# Reading a minibinder interface on an SseB-like protein

A lone tryptophan sits on a strand of the target, a type III secretion system SseB-like protein from Micrococcales, offering its broad ring to a 90-residue minibinder. Every structure and binding effect described here comes from computation rather than experiment.

Target sequence: MEGTEIAADDAAFRSDSLASALEAQDTVAVALALRNDGVIVPLLDVEGPVQVRVFRRGDADKYMLLLFSSAATYVTMVPEESDHRVLKYDAATLLEFLQQNVGVLEAVWFDVAGPHAMQAAPEDVIAALELPRAE

Starting binder, the first working design: QSRSAPERLLDKIQDVLDNPEDISDDPDRPVKIVVPMDESGERYMFTFIFRLGGRIYIPGAEARTEEEARRIYEEWKEEILRNYEARRRR

The predicted pose of the binder on its target:
């Protein structure tokens, strides 16, 4: 099966502004990066419609959405897997996904297990994406 | 209950976050989580969790040894403390 290939250094598979915002641990900068650029979303390696890969801890009845500043940071998290599929979501696509799935998501993680990991409540990410720009 | 490394890491992190009274308010005594990244036993992921001023910090490191992860953590700890002290003084 041939899915979406990951080119770790391809600009379509990274957001430098998100990476910089996470390095600074600056929640305003993270929100701006999500609004003005995008975020790398892992996908299930399956045939058919694109499906976002979500993660579940133990016996939880809700899922974790793991988001990444680059495909490379995602690949590092799952080194034993041979095929890695991602897409870069813009703000509108991410917002729609979160709104449709907020009832089954427990948390959103940015670059989890990396040096600049950040956890957010799905509702907070939604609110940040819906905020008008300061004018 | 076979789980991937990310799922095992997230499980451990969330267990700590679900019990915030167990999280030290001393950055020199974080809760340390160690998860092997693959079957090779050559790489590990470390996450150091501590509370500072009511906020929980979850810096993580990828390293070959705990000593390497600790050194990386020490660099971030200094920046986190600097930012906290600046925020406190406002």
């Amino acid at each position: 099966m041939e899915g979406t290939e990951i080119a770790a250094d391809d600009a379509a598979f990274r957001s430098d502004s998100l990476a910089s915002a996470l390095e600074a641990q600056d929640t305003v900068a993270v929100a701006l990066a999500l609004r003005n650029d995008g975020v790398i979303v892992p996908l299930l390696d399956v045939e058919g419609p694109v499906q976002v890969r979500v993660f579940r801890r133990g016996d939880a009845d809700k899922y974790m959405l793991l988001l990444f500043s680059s495909a490379a940071t995602y690949v590092t998290m799952v080194p034993e897997e041979s095929d890695h599929r991602v897409l870069k979501y813009d703000a509108a696509t991410l917002l729609e996904f979160l709104q449709q799935n907020v009832g089954v998501l427990e948390a959103v993680w940015f670059d989890v297990a990396g040096p600049h990991a950040m956890q957010a409540a799905p509702e907070d990410v939604i609110a940040a994406l819906e905020l008008p720009r300061a004018e | 209950q076979s789980r991937s490394a990310p799922e095992r890491l997230l499980d451990k992190i969330q267990d700590v976050l679900d019990n915030p009274e167990d999280i030290s308010d001393d950055p020199d005594r974080p809760v340390k989580i160690v998860v092997p990244m693959d079957e090779s036993g050559e790489r590990y992921m470390f996450t150091f969790i501590f509370r500072l001023g009511g906020r929980i910090y979850i810096p993580g490191a990828e390293a070959r040894t705990e000593e390497e992860a600790r050194r990386i953590y020490e660099e971030w700890k200094e920046e986190i403390l600097r930012n906290y002290e600046a925020r406190r003084r406002r």

## Design 1

Binder Gly60, on strand 3, hydrogen-bonds backbone to backbone with target Gly114, while Trp76, on helix 2, rests against target Pro115. Is leucine in place of both predicted to be better, worse or equivalent?

Worse. No reliable pose emerges, so neither replacement can be singled out.

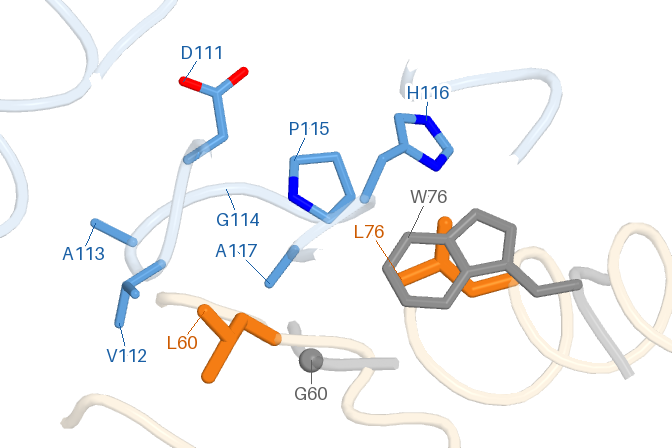
Leucine in place of Gly60 and Trp76 near target Gly114 and Pro115, with old side chains gray, new ones orange and target residues blue. In every panel, a dashed line is a polar contact in that particular model; some don't hold up in repeat predictions, and the text doesn't count them.

## Design 2

On helix 1, binder Leu9 touches target Ala113, and Leu10 nestles among target Met64, Leu66, Trp109 and Val112. True or false: tryptophan in place of both loosens predicted binding.

True. The pose is uncertain, though two bulky rings may overcrowd this patch.

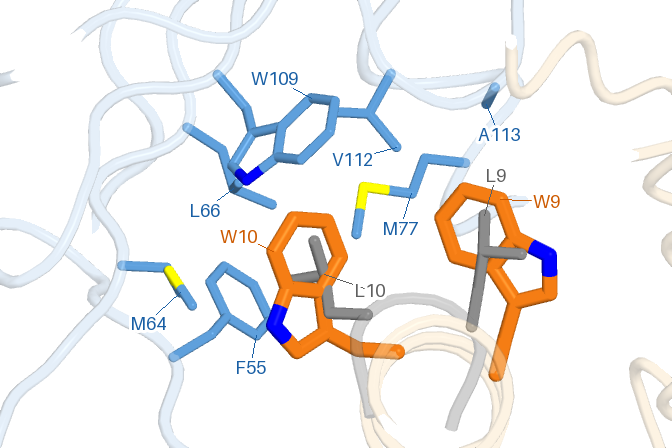
Tryptophan in place of Leu9 and Leu10, near target Met64, Trp109 and Ala113.

## Design 3

Binder Ala5, on helix 1, has no lasting target contact. Does phenylalanine in its place raise predicted binding?

It does, greatly, and becomes part of the working design. The ring lies against target Met77 and Pro79, probably covering nonpolar surface beyond alanine's reach. Binder Leu9 also gains target Met77, while binder Pro6 loses target Val78.

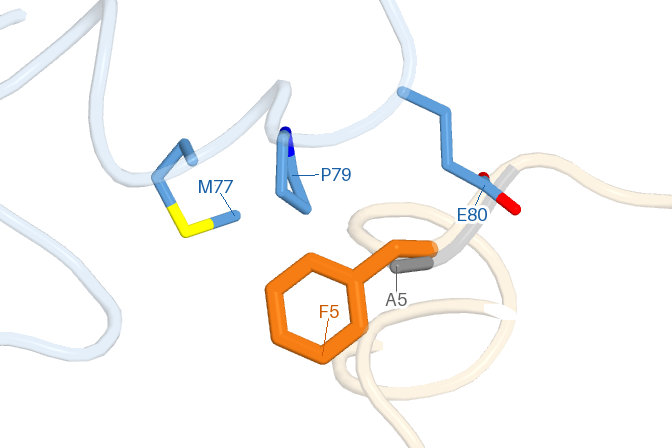
Phenylalanine in place of Ala5, near target Met77 and Pro79.

## Design 4

Binder Met37, in a loop, leans on target Pro79. Tighter or looser predicted binding with proline in its place?

Much looser. The contact survives, leaving the drop unexplained, although proline may constrain the loop unfavorably.

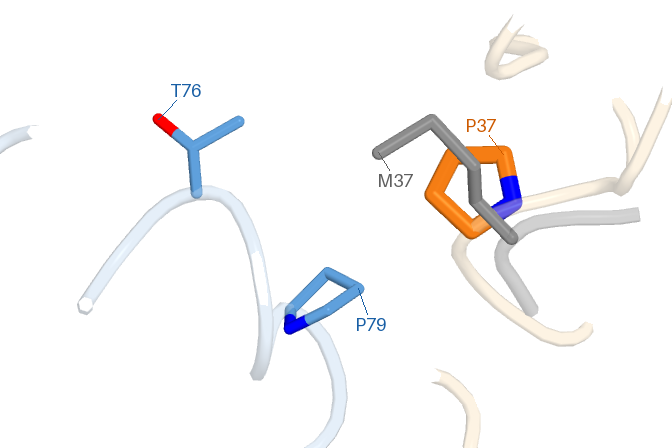
Proline in place of Met37, near target Thr76 and Pro79.

## Design 5

Binder Thr47, on strand 2, makes no consistent target contact. Evaluate valine in its place: is the predicted binder better, worse or equivalent?

Better, so valine is kept. Contacts do not explain why: valine adds none, and binder Glu7, Asp11 and Tyr57 lose target Phe55, Arg57 and Gln25, respectively. Trading a hydroxyl for a methyl may improve the binder's internal packing.

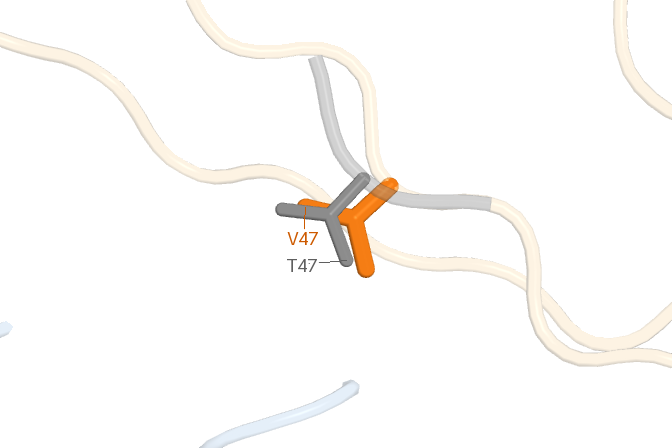
Valine in place of Thr47, with no target residue close enough to draw.

## Design 6

Binder Leu10 contacts target Met64, Leu66 and Trp109, and loop residue Asp38 meets target Glu80. True or false: methionine in place of Leu10, with proline in place of Asp38, weakens modelled binding.

True, by a wide margin. Methionine trades target Leu66 for Val112, and proline touches target Pro79 and Glu80. Contacts appear elsewhere too, but poorer fit or a stiffened loop may outweigh them.

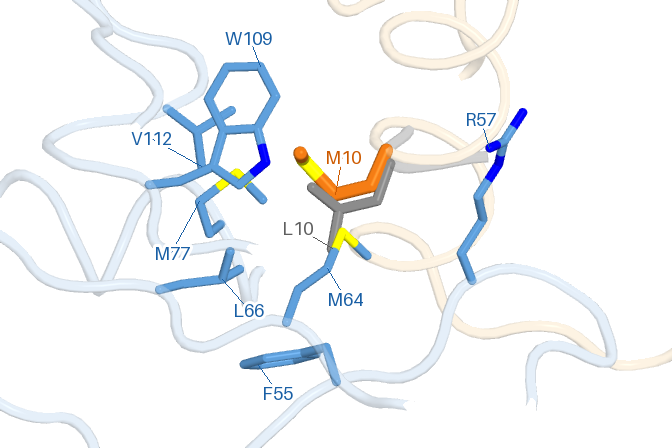
Methionine in place of Leu10, near target Met64, Leu66 and Trp109.

## Design 7

Binder Leu10 again starts against target Met64, Leu66 and Trp109. Say whether valine in its place raises predicted binding.

It doesn't; it lowers it. Valine keeps the same partners but, being shorter, probably fills the space less snugly.

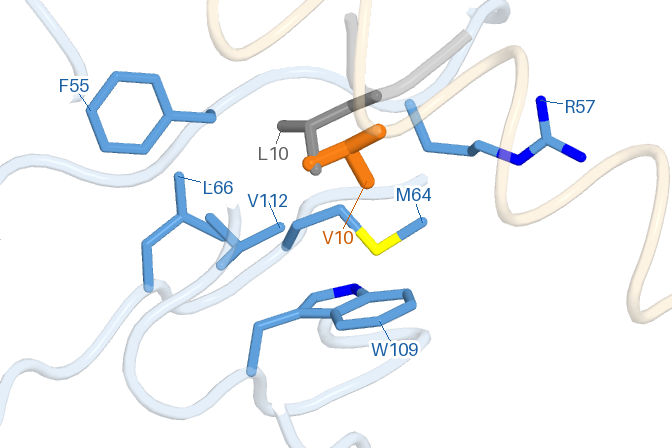
Valine in place of Leu10, near target Met64, Leu66 and Trp109.

## Design 8

Binder Arg87, on helix 2, grazes target Ala24. Tighter or looser computed binding with threonine in its place?

Neither, really, and arginine stays. Threonine has no stable target contact, suggesting that the original touch matters little.

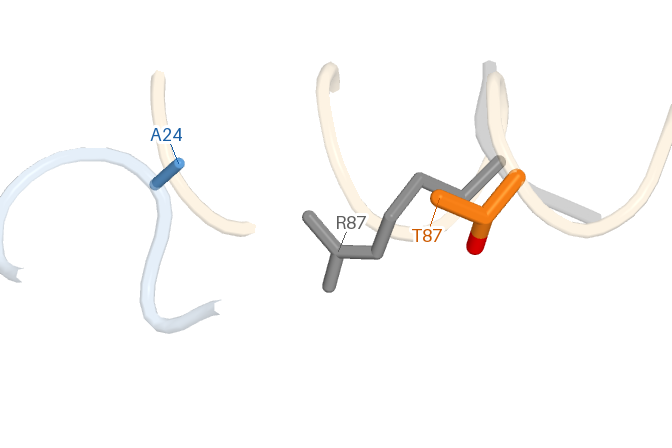
Threonine in place of Arg87, near target Ala24.

## Design 9

Binder Phe5 covers target Met77 and Pro79, while Pro59, on strand 3, meets target Pro115. With methionine in place of Phe5 and aspartate in place of Pro59, is predicted binding better, worse or equivalent?

Far worse. Methionine retains only target Met77, aspartate skims target Pro115 and His116, and binder Gly60 loses its bond to target Gly114. Either replacement could be responsible.

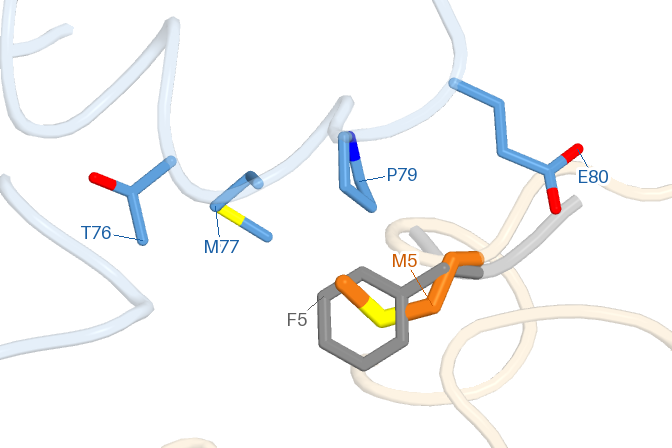
Methionine in place of Phe5, near target Met77 and Pro79.

## Design 10

Binder Glu7, on helix 1, brushes target Arg56, and Met45, on strand 2, contacts target Ala113. True or false: leucine in place of Glu7, with alanine in place of Met45, reduces predicted affinity.

True, sharply. Leucine settles against target Phe55 and Arg56, but alanine falls short of the target, and binder Pro59 loses target Pro115. A gap left by methionine is a plausible cause, though untested alone.

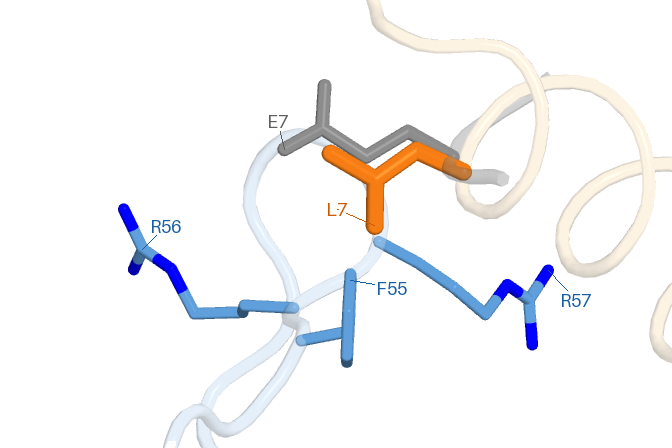
Leucine in place of Glu7, near target Phe55 and Arg56.

## Design 11

Binder Asp15, on helix 1, forms a salt bridge with target Arg57, and Asp38 touches target Glu80. Does glycine in place of Asp15, with serine in place of Asp38, raise modelled binding?

No, it lowers it. Both contacts become marginal, and binder Gln14 loses its hydrogen bond to target Gln119. Lost charge pairing and a floppier helix may both contribute.

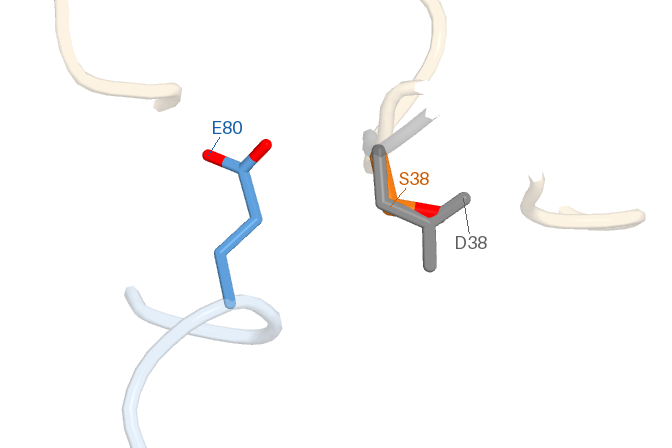
Serine in place of Asp38, near target Glu80.

## Design 12

Binder Tyr57, on strand 3, just reaches target Gln25. Tighter or looser predicted binding with glutamine in its place?

About the same, so tyrosine remains. The contact stays faint, and new hydrogen bonds from binder Asn83 and Arg87 to the target backbone bring no evident benefit.

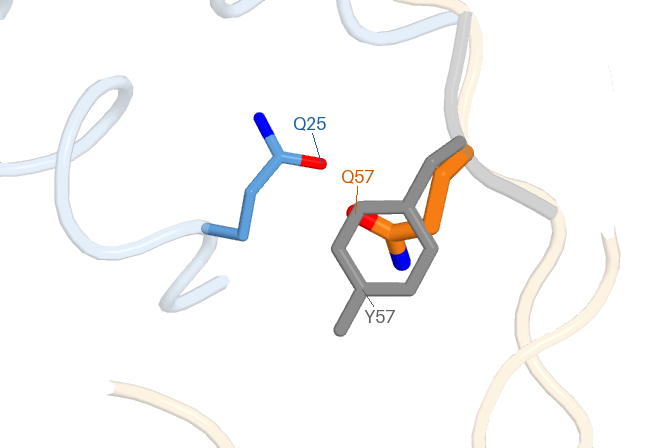
Glutamine in place of Tyr57, near target Gln25.

## Design 13

Binder Phe5 rests on target Met77 and Pro79, while Arg55, on strand 3, grazes target Gln25. Evaluate histidine in place of both: better, worse or equivalent in prediction?

Worse. Binder His55 hydrogen-bonds to target Gln25, but His5 only skims target Met77 and Glu80. A smaller, more polar ring may suit that patch poorly, though the replacements are not separated.

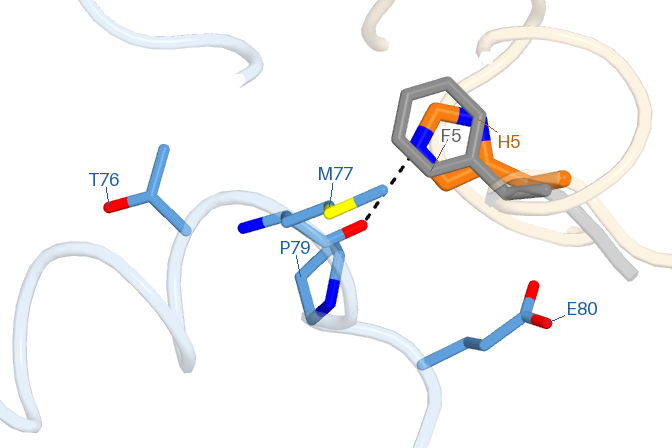
Histidine in place of Phe5, near target Met77, Pro79 and Glu80.

## Design 14

Binder Tyr57 still has only a glancing contact with target Gln25. True or false: phenylalanine in its place loosens predicted binding.

False; it is roughly equal, and the working design stands. The ring sits more fully against target Gln25, and the hydroxyl seems dispensable.

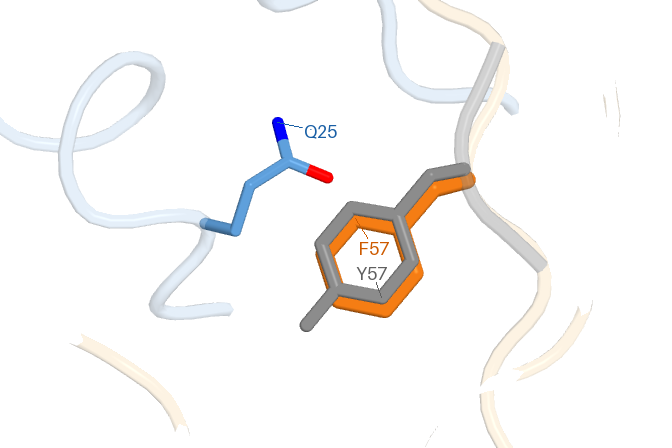
Phenylalanine in place of Tyr57, near target Gln25.

## Design 15

Binder Tyr57 brushes target Gln25, and Pro59 lies against target Pro115. Say whether tryptophan in place of Tyr57, with glutamine in place of Pro59, raises predicted binding.

It does, and both carry forward. Tryptophan covers target Ala24 and Gln25, while glutamine hydrogen-bonds to target His116. Binder Ile58 gains a backbone bond to target Ala117, and binder Gly60 shifts its own from target Gly114 to Pro115. Removing proline may let the strand pair more fully, though the larger ring could also contribute.

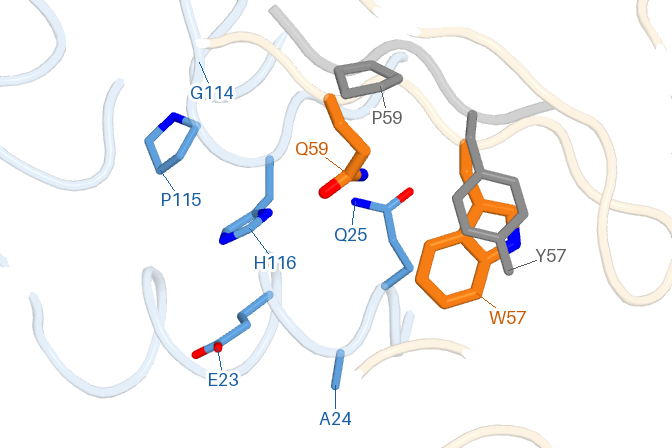
Tryptophan in place of Tyr57 and glutamine in place of Pro59, near target Ala24, Gln25 and His116.

## Design 16

Binder Glu62, on strand 3, lightly touches target Thr76. Tighter or looser modelled binding with phenylalanine in its place?

Much looser. The ring contacts target Thr76 and Ala113, but binder Met37, Trp57 and Trp76 lose target Thr76, Ala24 and Pro115, respectively. Its bulk may displace established packing.

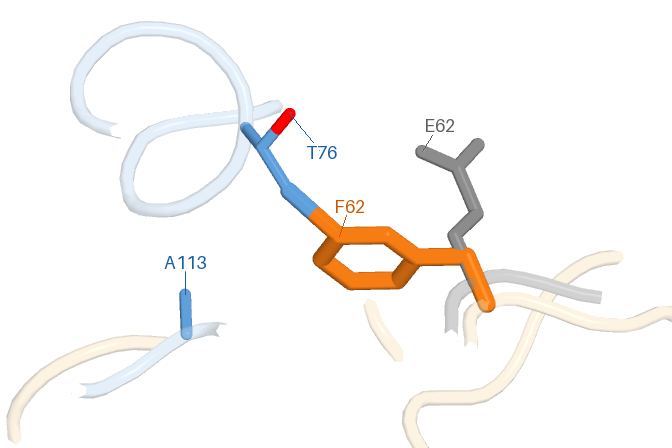
Phenylalanine in place of Glu62, near target Thr76 and Ala113.

## Design 17

Binder Ile13, on helix 1, sits against target Trp109. Is phenylalanine in its place predicted to be better, worse or equivalent?

Equivalent, so isoleucine stays. The ring additionally reaches target Val112 and Ala117, but binder Ile58 and Gln59 lose their hydrogen bonds to target Ala117 and His116. Gains and losses apparently cancel.

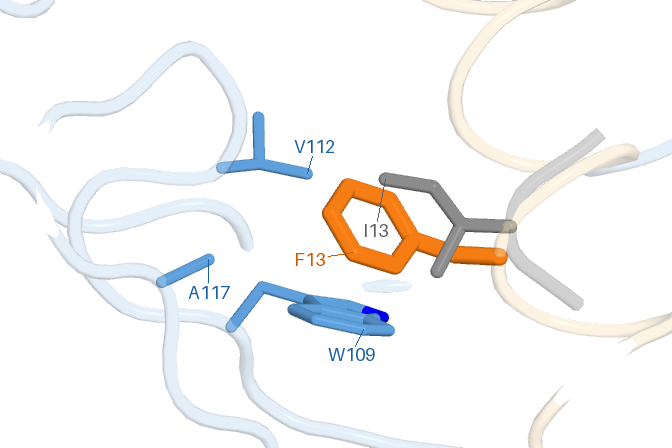
Phenylalanine in place of Ile13, near target Trp109, Val112 and Ala117.

## What this target wants

Design 15, carrying Phe5, Val47, Trp57 and Gln59, is the best overall, with predicted binding far above the start.

Final sequence: QSRSFPERLLDKIQDVLDNPEDISDDPDRPVKIVVPMDESGERYMFVFIFRLGGRIWIQGAEARTEEEARRIYEEWKEEILRNYEARRRR

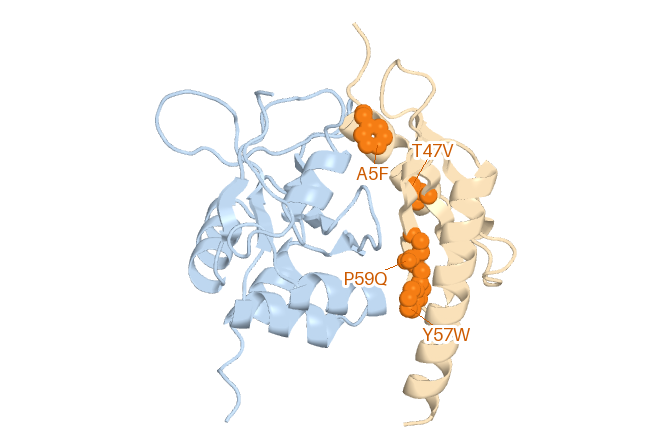
The final complex, with target pale blue, binder pale orange and side chains that differ from the start as orange spheres.

The predictions favor a nonpolar face on binder helix 1: phenylalanine at 5 against target Met77 and Pro79, and leucine at 10 with hydrophobic neighbors at 13 and 17 around target Trp109. Binder aspartates at 11, 15 and 18 complement target Arg57.

They also favor backbone pairing between binder strand 3 and target Pro115 and Ala117, with binder Trp57 and Gln59 supported only as a pair. Valine is preferred at binder position 47, and Met45 seems worth keeping.

In the binder, they argue against proline at 37, valine at 10 and phenylalanine at 62. Added contacts appear to offer little when they disrupt existing ones.